# Reading a minibinder interface on a GSCFA family protein

The surface this binder covers lies mostly toward the C-terminal end of its target, a GSCFA family protein from Alphaproteobacteria. It combines a helix, an acidic loop and a glycine-containing loop, with a short N-terminal helical stretch alongside.

Target sequence: MADNPYASGQDYQFWRRAVSRTEAHLVDPVTHPKFTLSRDDRIATAGSCFAQHISKRLGALGFNYFVPEAGTGLSAEECARGQYGVFSARYGNLYTVHQLNQLFGEAMRGEQKHETVWQREDGRFVDPYRPTVAPEGYGSPEEVAAAREEHLGFVRKVFTEADIFVFTLGLTEAWRSTEDGAVFPLAPGVAGGAFDETRHEFHNFDIDETRAELAAFLDRLREVNPEVKVLLTVSPVPLIATYEDRHVLVSTNYSKSVLRVAAQAACDASDRVDYFPSYEIITGSPTGGMYFEDDSREVNSVGVAHAMRSFVGAYTEDGGDRADMGLGQEDAEAYQDVAGIICDEEEVDRSVSS

Starting binder, 88 residues: MSELEKLRKIVIKQGKKKAKKYDGRIGELLLKIAEESEDEEFFEKVYKEFEKEYGGEIEFLEKYEPKQFLKLLATIFMWFLKQYLLRR

A model of the two together, with the target as the first chain:
Amino acid sequence: MADNPYASGQDYQFWRRAVSRTEAHLVDPVTHPKFTLSRDDRIATAGSCFAQHISKRLGALGFNYFVPEAGTGLSAEECARGQYGVFSARYGNLYTVHQLNQLFGEAMRGEQKHETVWQREDGRFVDPYRPTVAPEGYGSPEEVAAAREEHLGFVRKVFTEADIFVFTLGLTEAWRSTEDGAVFPLAPGVAGGAFDETRHEFHNFDIDETRAELAAFLDRLREVNPEVKVLLTVSPVPLIATYEDRHVLVSTNYSKSVLRVAAQAACDASDRVDYFPSYEIITGSPTGGMYFEDDSREVNSVGVAHAMRSFVGAYTEDGGDRADMGLGQEDAEAYQDVAGIICDEEEVDRSVSS
Amino acid sequence: MSELEKLRKIVIKQGKKKAKKYDGRIGELLLKIAEESEDEEFFEKVYKEFEKEYGGEIEFLEKYEPKQFLKLLATIFMWFLKQYLLRR
Repeated sequence: MADNPYASGQDYQFWRRAVSRTEAHLVDPVTHPKFTLSRDDRIATAGSCFAQHISKRLGALGFNYFVPEAGTGLSAEECARGQYGVFSARYGNLYTVHQLNQLFGEAMRGEQKHETVWQREDGRFVDPYRPTVAPEGYGSPEEVAAAREEHLGFVRKVFTEADIFVFTLGLTEAWRSTEDGAVFPLAPGVAGGAFDETRHEFHNFDIDETRAELAAFLDRLREVNPEVKVLLTVSPVPLIATYEDRHVLVSTNYSKSVLRVAAQAACDASDRVDYFPSYEIITGSPTGGMYFEDDSREVNSVGVAHAMRSFVGAYTEDGGDRADMGLGQEDAEAYQDVAGIICDEEEVDRSVSS
Repeated sequence: MSELEKLRKIVIKQGKKKAKKYDGRIGELLLKIAEESEDEEFFEKVYKEFEKEYGGEIEFLEKYEPKQFLKLLATIFMWFLKQYLLRR
């Protein structure tokens, strides 16, 4: 009888048992979910653009996808244009942990930012912290401020009323204000505003900063929502660009590693915080790149289906036993036509493409 | 129309559509995928090879994602066909 620590290990702990001997589409790395989602749980979402797949799947399966900022009274076309229902509130992509903390502080603590408006080349105005949510822009800085105050009202509902908060961790590279450290989702000048090296700087958050900020956010969230459960996942979508003087592949690996370690530390600190391995499912070597579109960046529908199947199987009370667990074609097409996948990072590529 | 013929038409349409997104080698390969898929005999031959290797996933997709089956099948098959053409 083997007399070593591994002798009593579970099959999923051994690469050859759990991965090599399993067909790639059947590899399921979720082992011990800390909680499950019920049909009555208010499930809120935020994060990078990959989070939108979770939002769509939850809605299509009849879960209580919690959308306080739903664009009530608007047509489906108006909602799609204005990014209503893409996430639980109309905050656009939240790429960094800092942005999540920043939004919380603004919504829940009245923490104001110095830079509150950007002007576009067409003379219209946008909200610097969600510059793409209103494609037509606003007529004045006062209209931007009013729209943001309305938005923050809904964000307060997200943080105080969600039973489950799902956050997709995106990246660590940021453009921020030199005055107050406010982080923008896009560099000034990409989708409004103007880059000014005396007012704006690049910062790449390291593991110590990211861990500290994630812990701070989770502590503050629990103060206003003591029963909330948090599901963290790392986006499999690589960086569109890096501002570091290194190859974007290397910078992507750095950012994802920082986020993965920070997520682990957060999970280790709380029974109410768990990790869903969407990054590992999509980017893992067993798939051989099969889950990416031809640009090796966008996740294709098969990769989304695998990740969502694993998510539903592990985190819902029904598991994977129901025949209707998959996203229906009619529901997916209708929802996708209205909401679409919105990736603010793509504005960077468009801004420098010929 | 048979399921295989429906799949072939989706692959041709998607190959042409996706090729417009990309410059250079990627766009050319996607056009070649569409072009080669016009040959019914070739398409059926490659699909049978795909089916031999990925039969388990085909059955799983049909069971788990019945309403999206052809869409998902086309996605995986186009990936397989790309690998097949690159080896040729």

At the outset, binder helix 3 lies against target H25, L26 and R309, while helix 4 covers target M290, S301 and V302. Binder K18 and K82 form salt bridges with target E293 and D294.

All structures and binding effects here are computed, so however plausible, they remain unmeasured predictions. Each step mutates the binder and compares the variant with the parent, the best design so far.

## Step 1: E57N

For the E57N variant, predicted affinity falls sharply relative to the parent. Binder E57, in helix 3, rests against target H25, whereas the variant cannot be placed reliably on the target. Asparagine is shorter and uncharged, so lost reach or lost charge could be responsible. E57 stays.

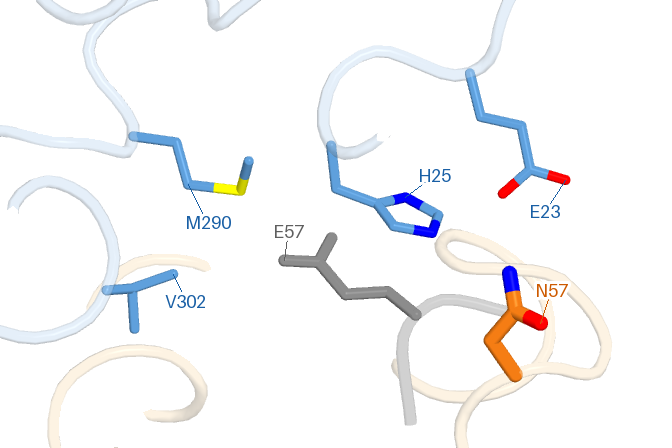
E57N laid onto the parent's pose near target H25, M290 and V302, with the old side chain gray, the new one orange and target residues blue. Throughout, dashed lines are the polar contacts of just the one model drawn; a bond that most other predictions lack is treated as absent in the text.

## Step 2: W79F

The modeled complex suggests that W79F tightens binding. In helix 4, tryptophan contacts target M290, while phenylalanine meets both M290 and G289. Glycine leaves the backbone exposed, and the smaller ring may settle there more easily. Elsewhere, binder Y22 gains a hydrogen bond to the backbone of target D295, and binder Q68 leaves target L327. F79 is carried forward.

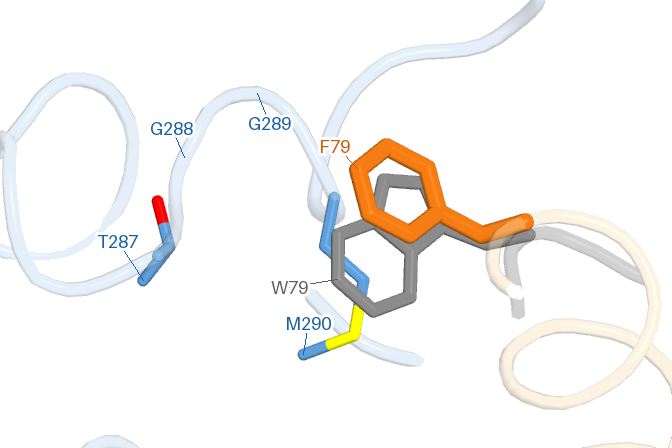
W79F beside target G288, G289 and M290.

## Step 3: F60Y, I76L and F79H

Together, F60Y, I76L and F79H are predicted to be detrimental to binding. Binder Y60 keeps phenylalanine's contacts with target H25, L26 and R309. In helix 4, however, L76 loses target M290 and only grazes V302, while the more polar H79 loses G289. Binder Y22's hydrogen bond and L30's contact with target D294 also disappear. Thinner hydrophobic packing is a plausible cause, though no mutation is isolated. The parent stands.

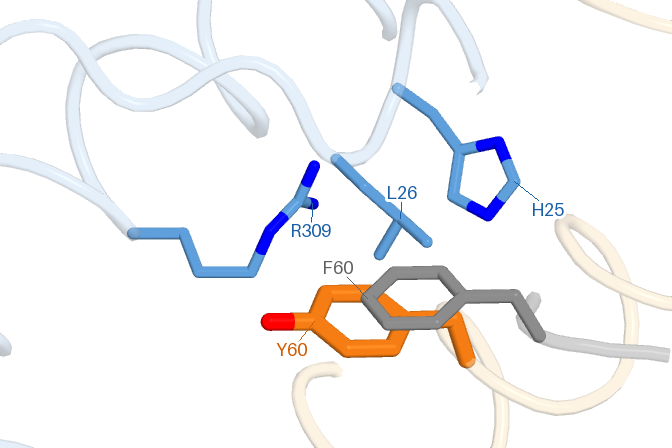
F60Y among target H25, L26 and R309.

## Step 4: F79A

With F79A, the parent is expected to remain the better binder. Alanine still touches target M290 but misses G289, and binder I76 loses M290 too. This single mutation suggests that the ring both covers the target loop and supports neighboring packing. F79 stays.

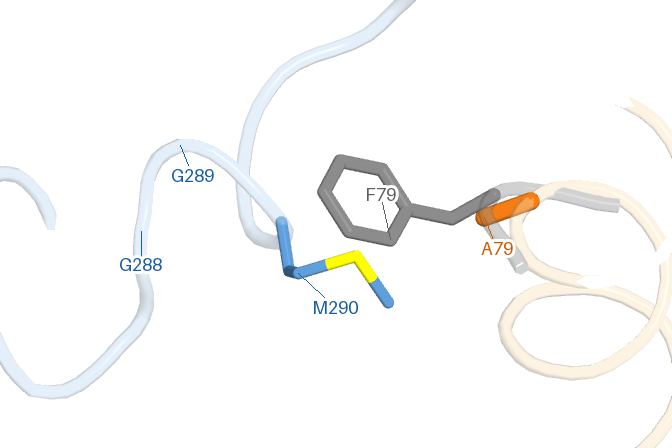
F79A next to target G288, G289 and M290.

## Step 5: E57M, K71L and L72F

Judged against the parent, the variant with E57M, K71L and L72F has a firmer predicted hold. Binder M57 keeps target H25 and adds M290, a suitable partner for a flexible nonpolar chain. In helix 4, K71 only brushes target S301 and A332, whereas leucine sits against A332 and E333. F72 covers the same target S301, V302 and A305 as leucine did. More buried nonpolar surface probably helps, but the credit cannot be divided. All three mutations enter the parent.

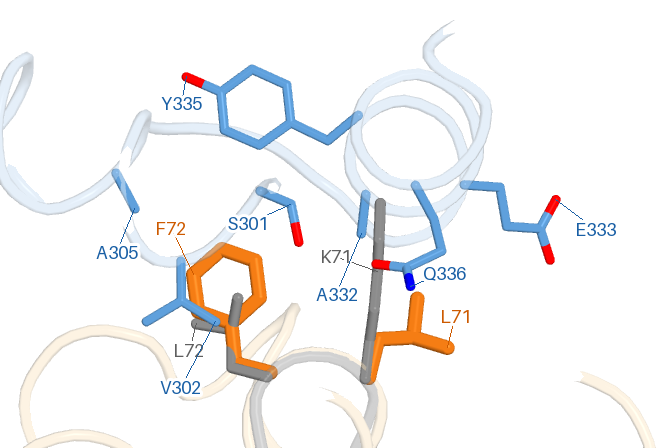
L72F and K71L with target S301, V302, A305, A332 and E333.

## Step 6: Y54W, F60L and K67E

With Y54W, F60L and K67E, predicted affinity drops steeply. In helix 3, W54 makes fuller contact with target M290 than tyrosine did, but L60 gives up target H25 and R309, touching E23 and L26 instead. Loop residue K67 hydrogen-bonds to the backbone of target D324 and lies along L327 and G328; glutamate merely skims L327. Both the lost ring and a negative charge near an acidic loop may hurt. None is kept.

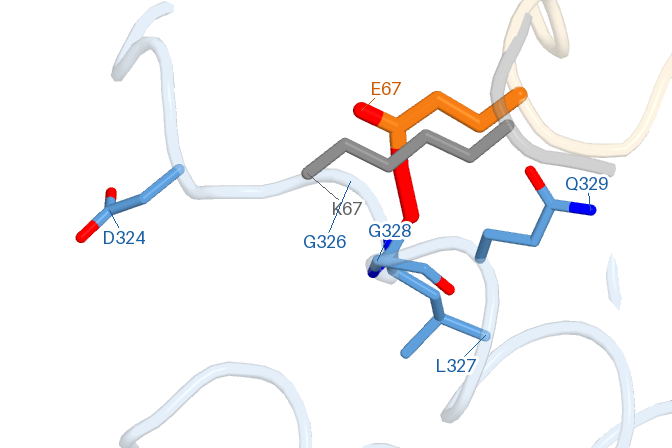
K67E beside target D324, L327 and G328.

## Step 7: L30N, I76V and F79L

Modeling suggests that L30N, I76V and F79L together loosen binding. In helix 2, N30 replaces leucine's nonpolar contact with target D294 by a hydrogen bond, and binder I26 settles against D294 too. Meanwhile, V76 keeps target V302 but loses M290, and L79 keeps M290 but loses G289. The smaller helix 4 side chains may cost more than the hydrogen bond returns. The parent is unchanged.

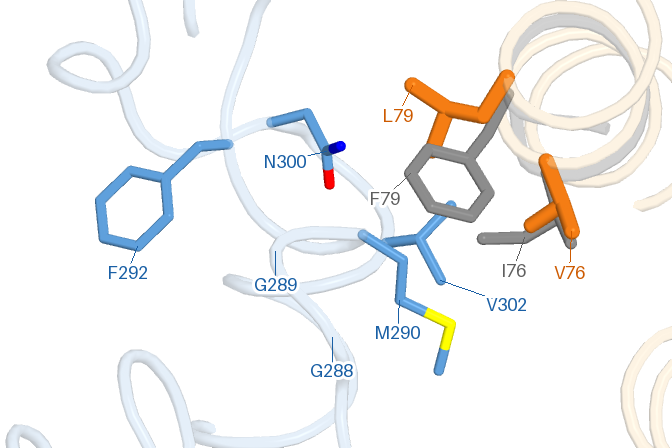
F79L and I76V near target G289, M290 and V302.

## Step 8: I26Y

Applied to this binder, I26Y is predicted to be harmful to binding. Isoleucine, in helix 2, makes only marginal contact with target D294, while tyrosine lies against D294 and D295. Binder Y22 loses D294 and gains a hydrogen bond to target E298. The new ring may displace its neighbor, but the contacts do not clearly explain the decline. I26 stays.

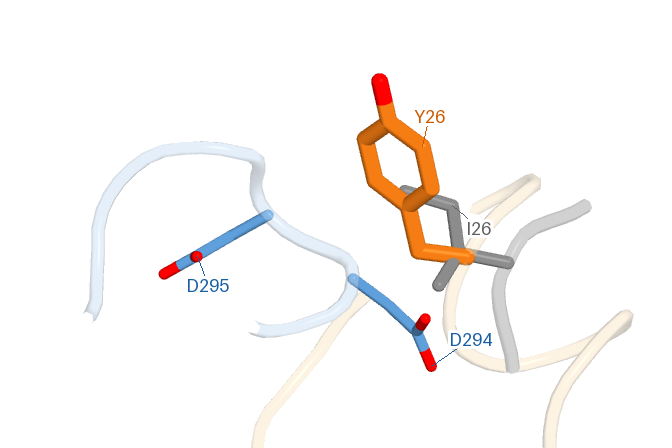
I26Y facing target D294 and D295.

## Step 9: M57V

If M57V goes ahead, the parent is predicted to be much the better binder. Methionine spans target H25 and M290, and with valine no dependable binding pose emerges. Since valine is also nonpolar, hydrophobicity alone seems insufficient. Together with the asparagine variant, this points to a need for length. M57 stays.

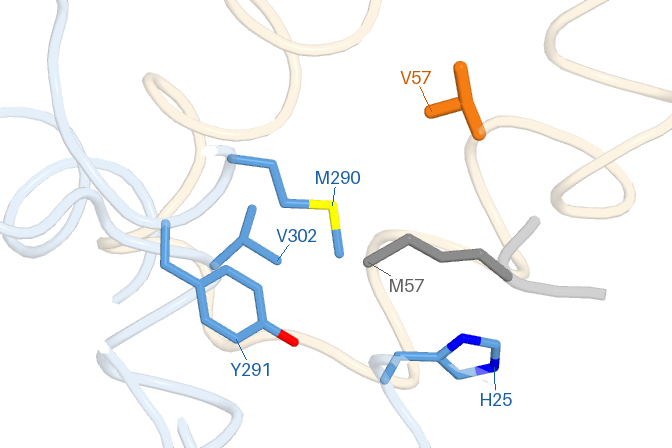
M57V laid onto the parent's pose near target H25, M290 and V302.

## Step 10: K18I and E65V

The variant with K18I and E65V has a far looser predicted hold. In the parent, K18 of helix 1 pairs with target E293, and loop residue E65 pairs with target R309. Nonpolar replacements can make neither salt bridge, and the variant's placement becomes uncertain. Either loss could be responsible, and both charges are retained.

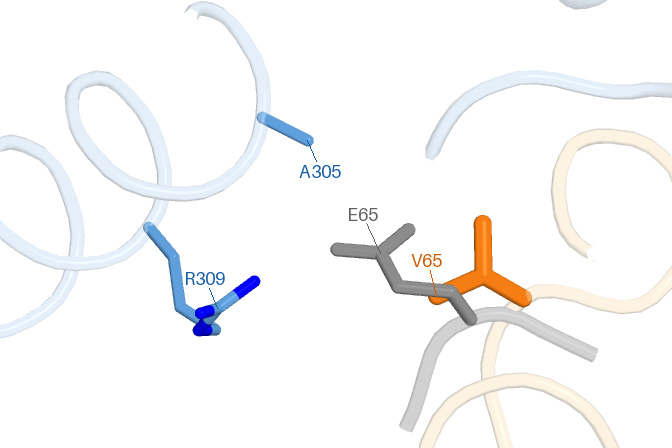
E65V laid onto the parent's pose beside target A305 and R309.

## Step 11: L30R and M57E

For the L30R and M57E variant, computed affinity falls a long way. Binder L30 touches target D294, and M57 touches target H25 and M290; the variant yields no trustworthy pose. Restoring glutamate probably sacrifices the M290 contact, but the starting design tolerated E57, so the bulky arginine may share the blame despite its complementary charge. Both are discarded.

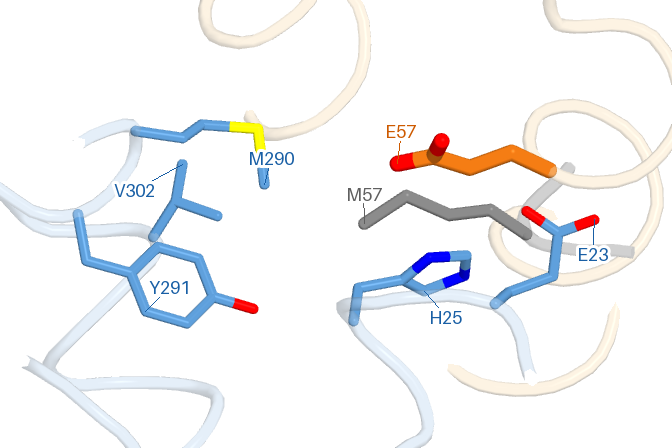
M57E near target H25, M290 and V302.

## Step 12: G27R and F60W

The modeled complex suggests that G27R with F60W strengthens binding. Position 27, in helix 2, has no persistent target contact before or after. W60 keeps target H25 and R309, releases L26, and extends to A305 and H306. A broad indole suits histidine rings and the flat end of arginine.

Binder G56 gains a backbone hydrogen bond to target H25, M57 reaches target V302, and I26 meets target D294. Binder E65 loses its bridge to R309, and I76 loses M290. Tryptophan is the likelier contributor, though arginine could stabilize its own helix. Both are carried forward.

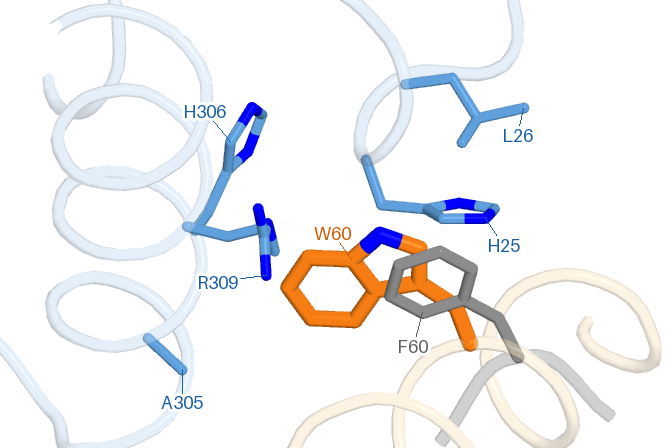
F60W among target H25, L26, A305, H306 and R309.

## Step 13: K18Q, W60V and F79L

In combination, K18Q, W60V and F79L are predicted to be strongly detrimental. Neutral Q18 loses the salt bridge to target E293. V60 touches target E23, H25 and L26 but abandons A305, H306 and R309, and L79 again misses G289. Binder L30, M57 and E65 also lose their links to target D294, V302 and R57, respectively. Several anchors appear to weaken at once, and the parent stands.

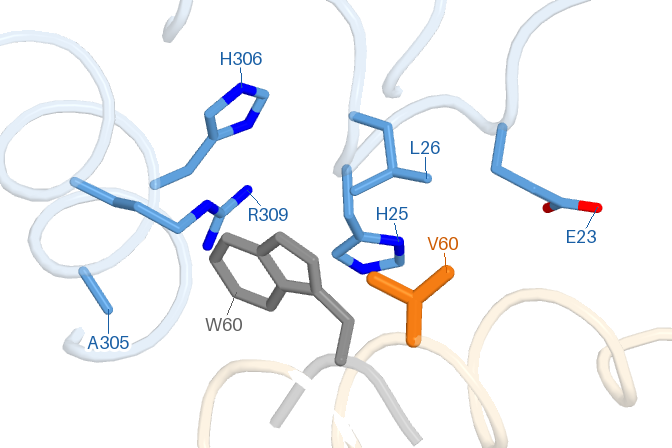
W60V with target E23, H25, L26, H306 and R309.

## Step 14: L30N, K67H and Q68N

With L30N, K67H and Q68N, the parent is expected to be outperformed. N30 again hydrogen-bonds to target D294, now with I76 and F79 intact. In the binder loop, H67 replaces lysine's contact with target L327 by glancing ones with D324, L327 and Q329. N68 keeps target A332 and exchanges glutamine's hydrogen bond to Q336 for one to the L327 backbone. Short amides may fit these polar sites well, although their separate effects are unknown. All three are kept.

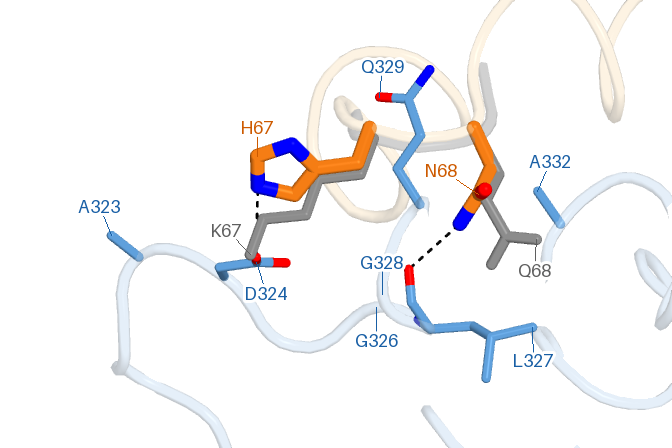
K67H and Q68N along target D324, L327, Q329 and A332.

## Step 15: K63E and N68L

Compared with the parent, the K63E and N68L variant's predicted grip is much weaker. K63, in helix 3, has no lasting target contact, while N68 bonds to the backbone of target L327. Leucine's side chain cannot make that bond, and the variant finds no reliable pose. The charge reversal may also matter near this acidic target. Neither is kept.

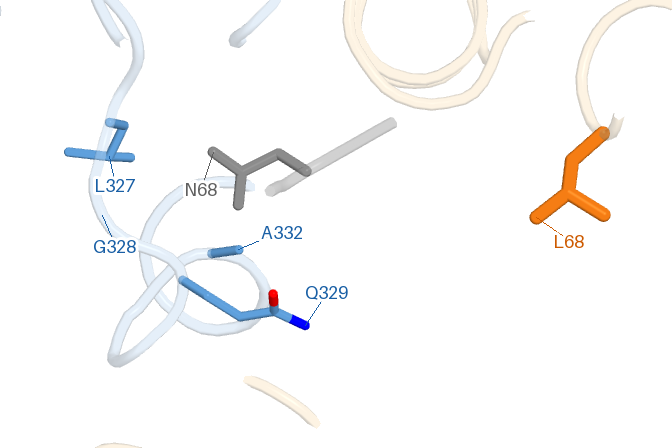
N68L laid onto the parent's pose near target L327 and A332.

## Step 16: W60F, F72L and F79W

For the W60F, F72L and F79W variant, predicted affinity falls markedly. In the parent, W60 and F72 cover the target helix from S301 to R309, and F79 covers G289 and M290. Restoring the starting residues leaves the pose unresolved. They were tolerated originally, so the later mutations may depend on the newer packing. The parent stands.

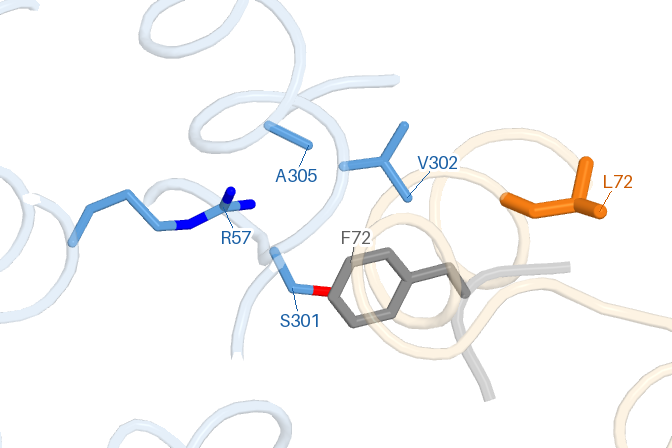
F72L laid onto the parent's pose beside target S301, V302 and A305.

## What this target wants from a binder

The best design is the one from step 14, carrying G27R, L30N, E57M, F60W, K67H, Q68N, K71L, L72F and W79F. Its modeled interface is confident, and it is predicted to bind far better than the start.

Final binder: MSELEKLRKIVIKQGKKKAKKYDGRIRELNLKIAEESEDEEFFEKVYKEFEKEYGGMIEWLEKYEPHNFLLFLATIFMFFLKQYLLRR

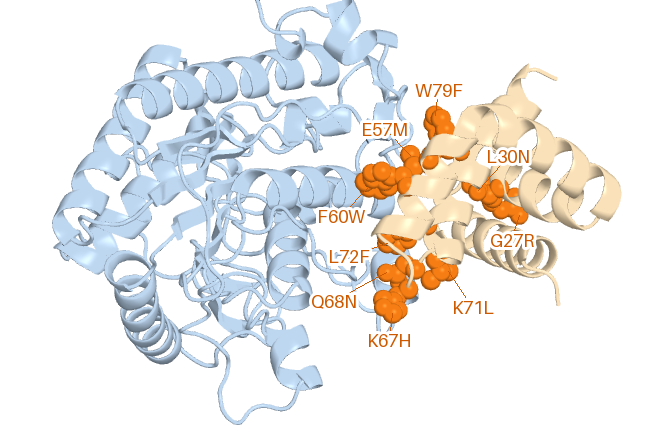
The final complex, with the target pale blue, the binder pale orange and side chains that differ from the start as orange spheres.

The predictions favor a nonpolar center over target M290 and V302. Binder position 57 suits a long, flexible methionine, and position 79 suits phenylalanine against G289 and M290, with I76 retained nearby. The favored designs also place tryptophan at 60 against target H25, H306 and R309, phenylalanine at 72 over V302 and A305, and leucine at 71 against A332, though these arrive alongside other mutations.

Around the rim, the predictions favor complementary charges and short polar side chains. Binder K17, K18, K21 and K82 pair with target D337, E293, E298 and D294, respectively, and binder E65 pairs with target R57. Binder N30 and N68 hydrogen-bond to target D294 and the L327 backbone.

The clearest things to avoid, according to single mutations, are short side chains at binder 57, alanine or tryptophan at 79, and tyrosine at 26. Combined mutations also argue, less directly, against losing the aromatic ring at 60, removing the rim's salt bridges, or introducing glutamate at 63 or 67.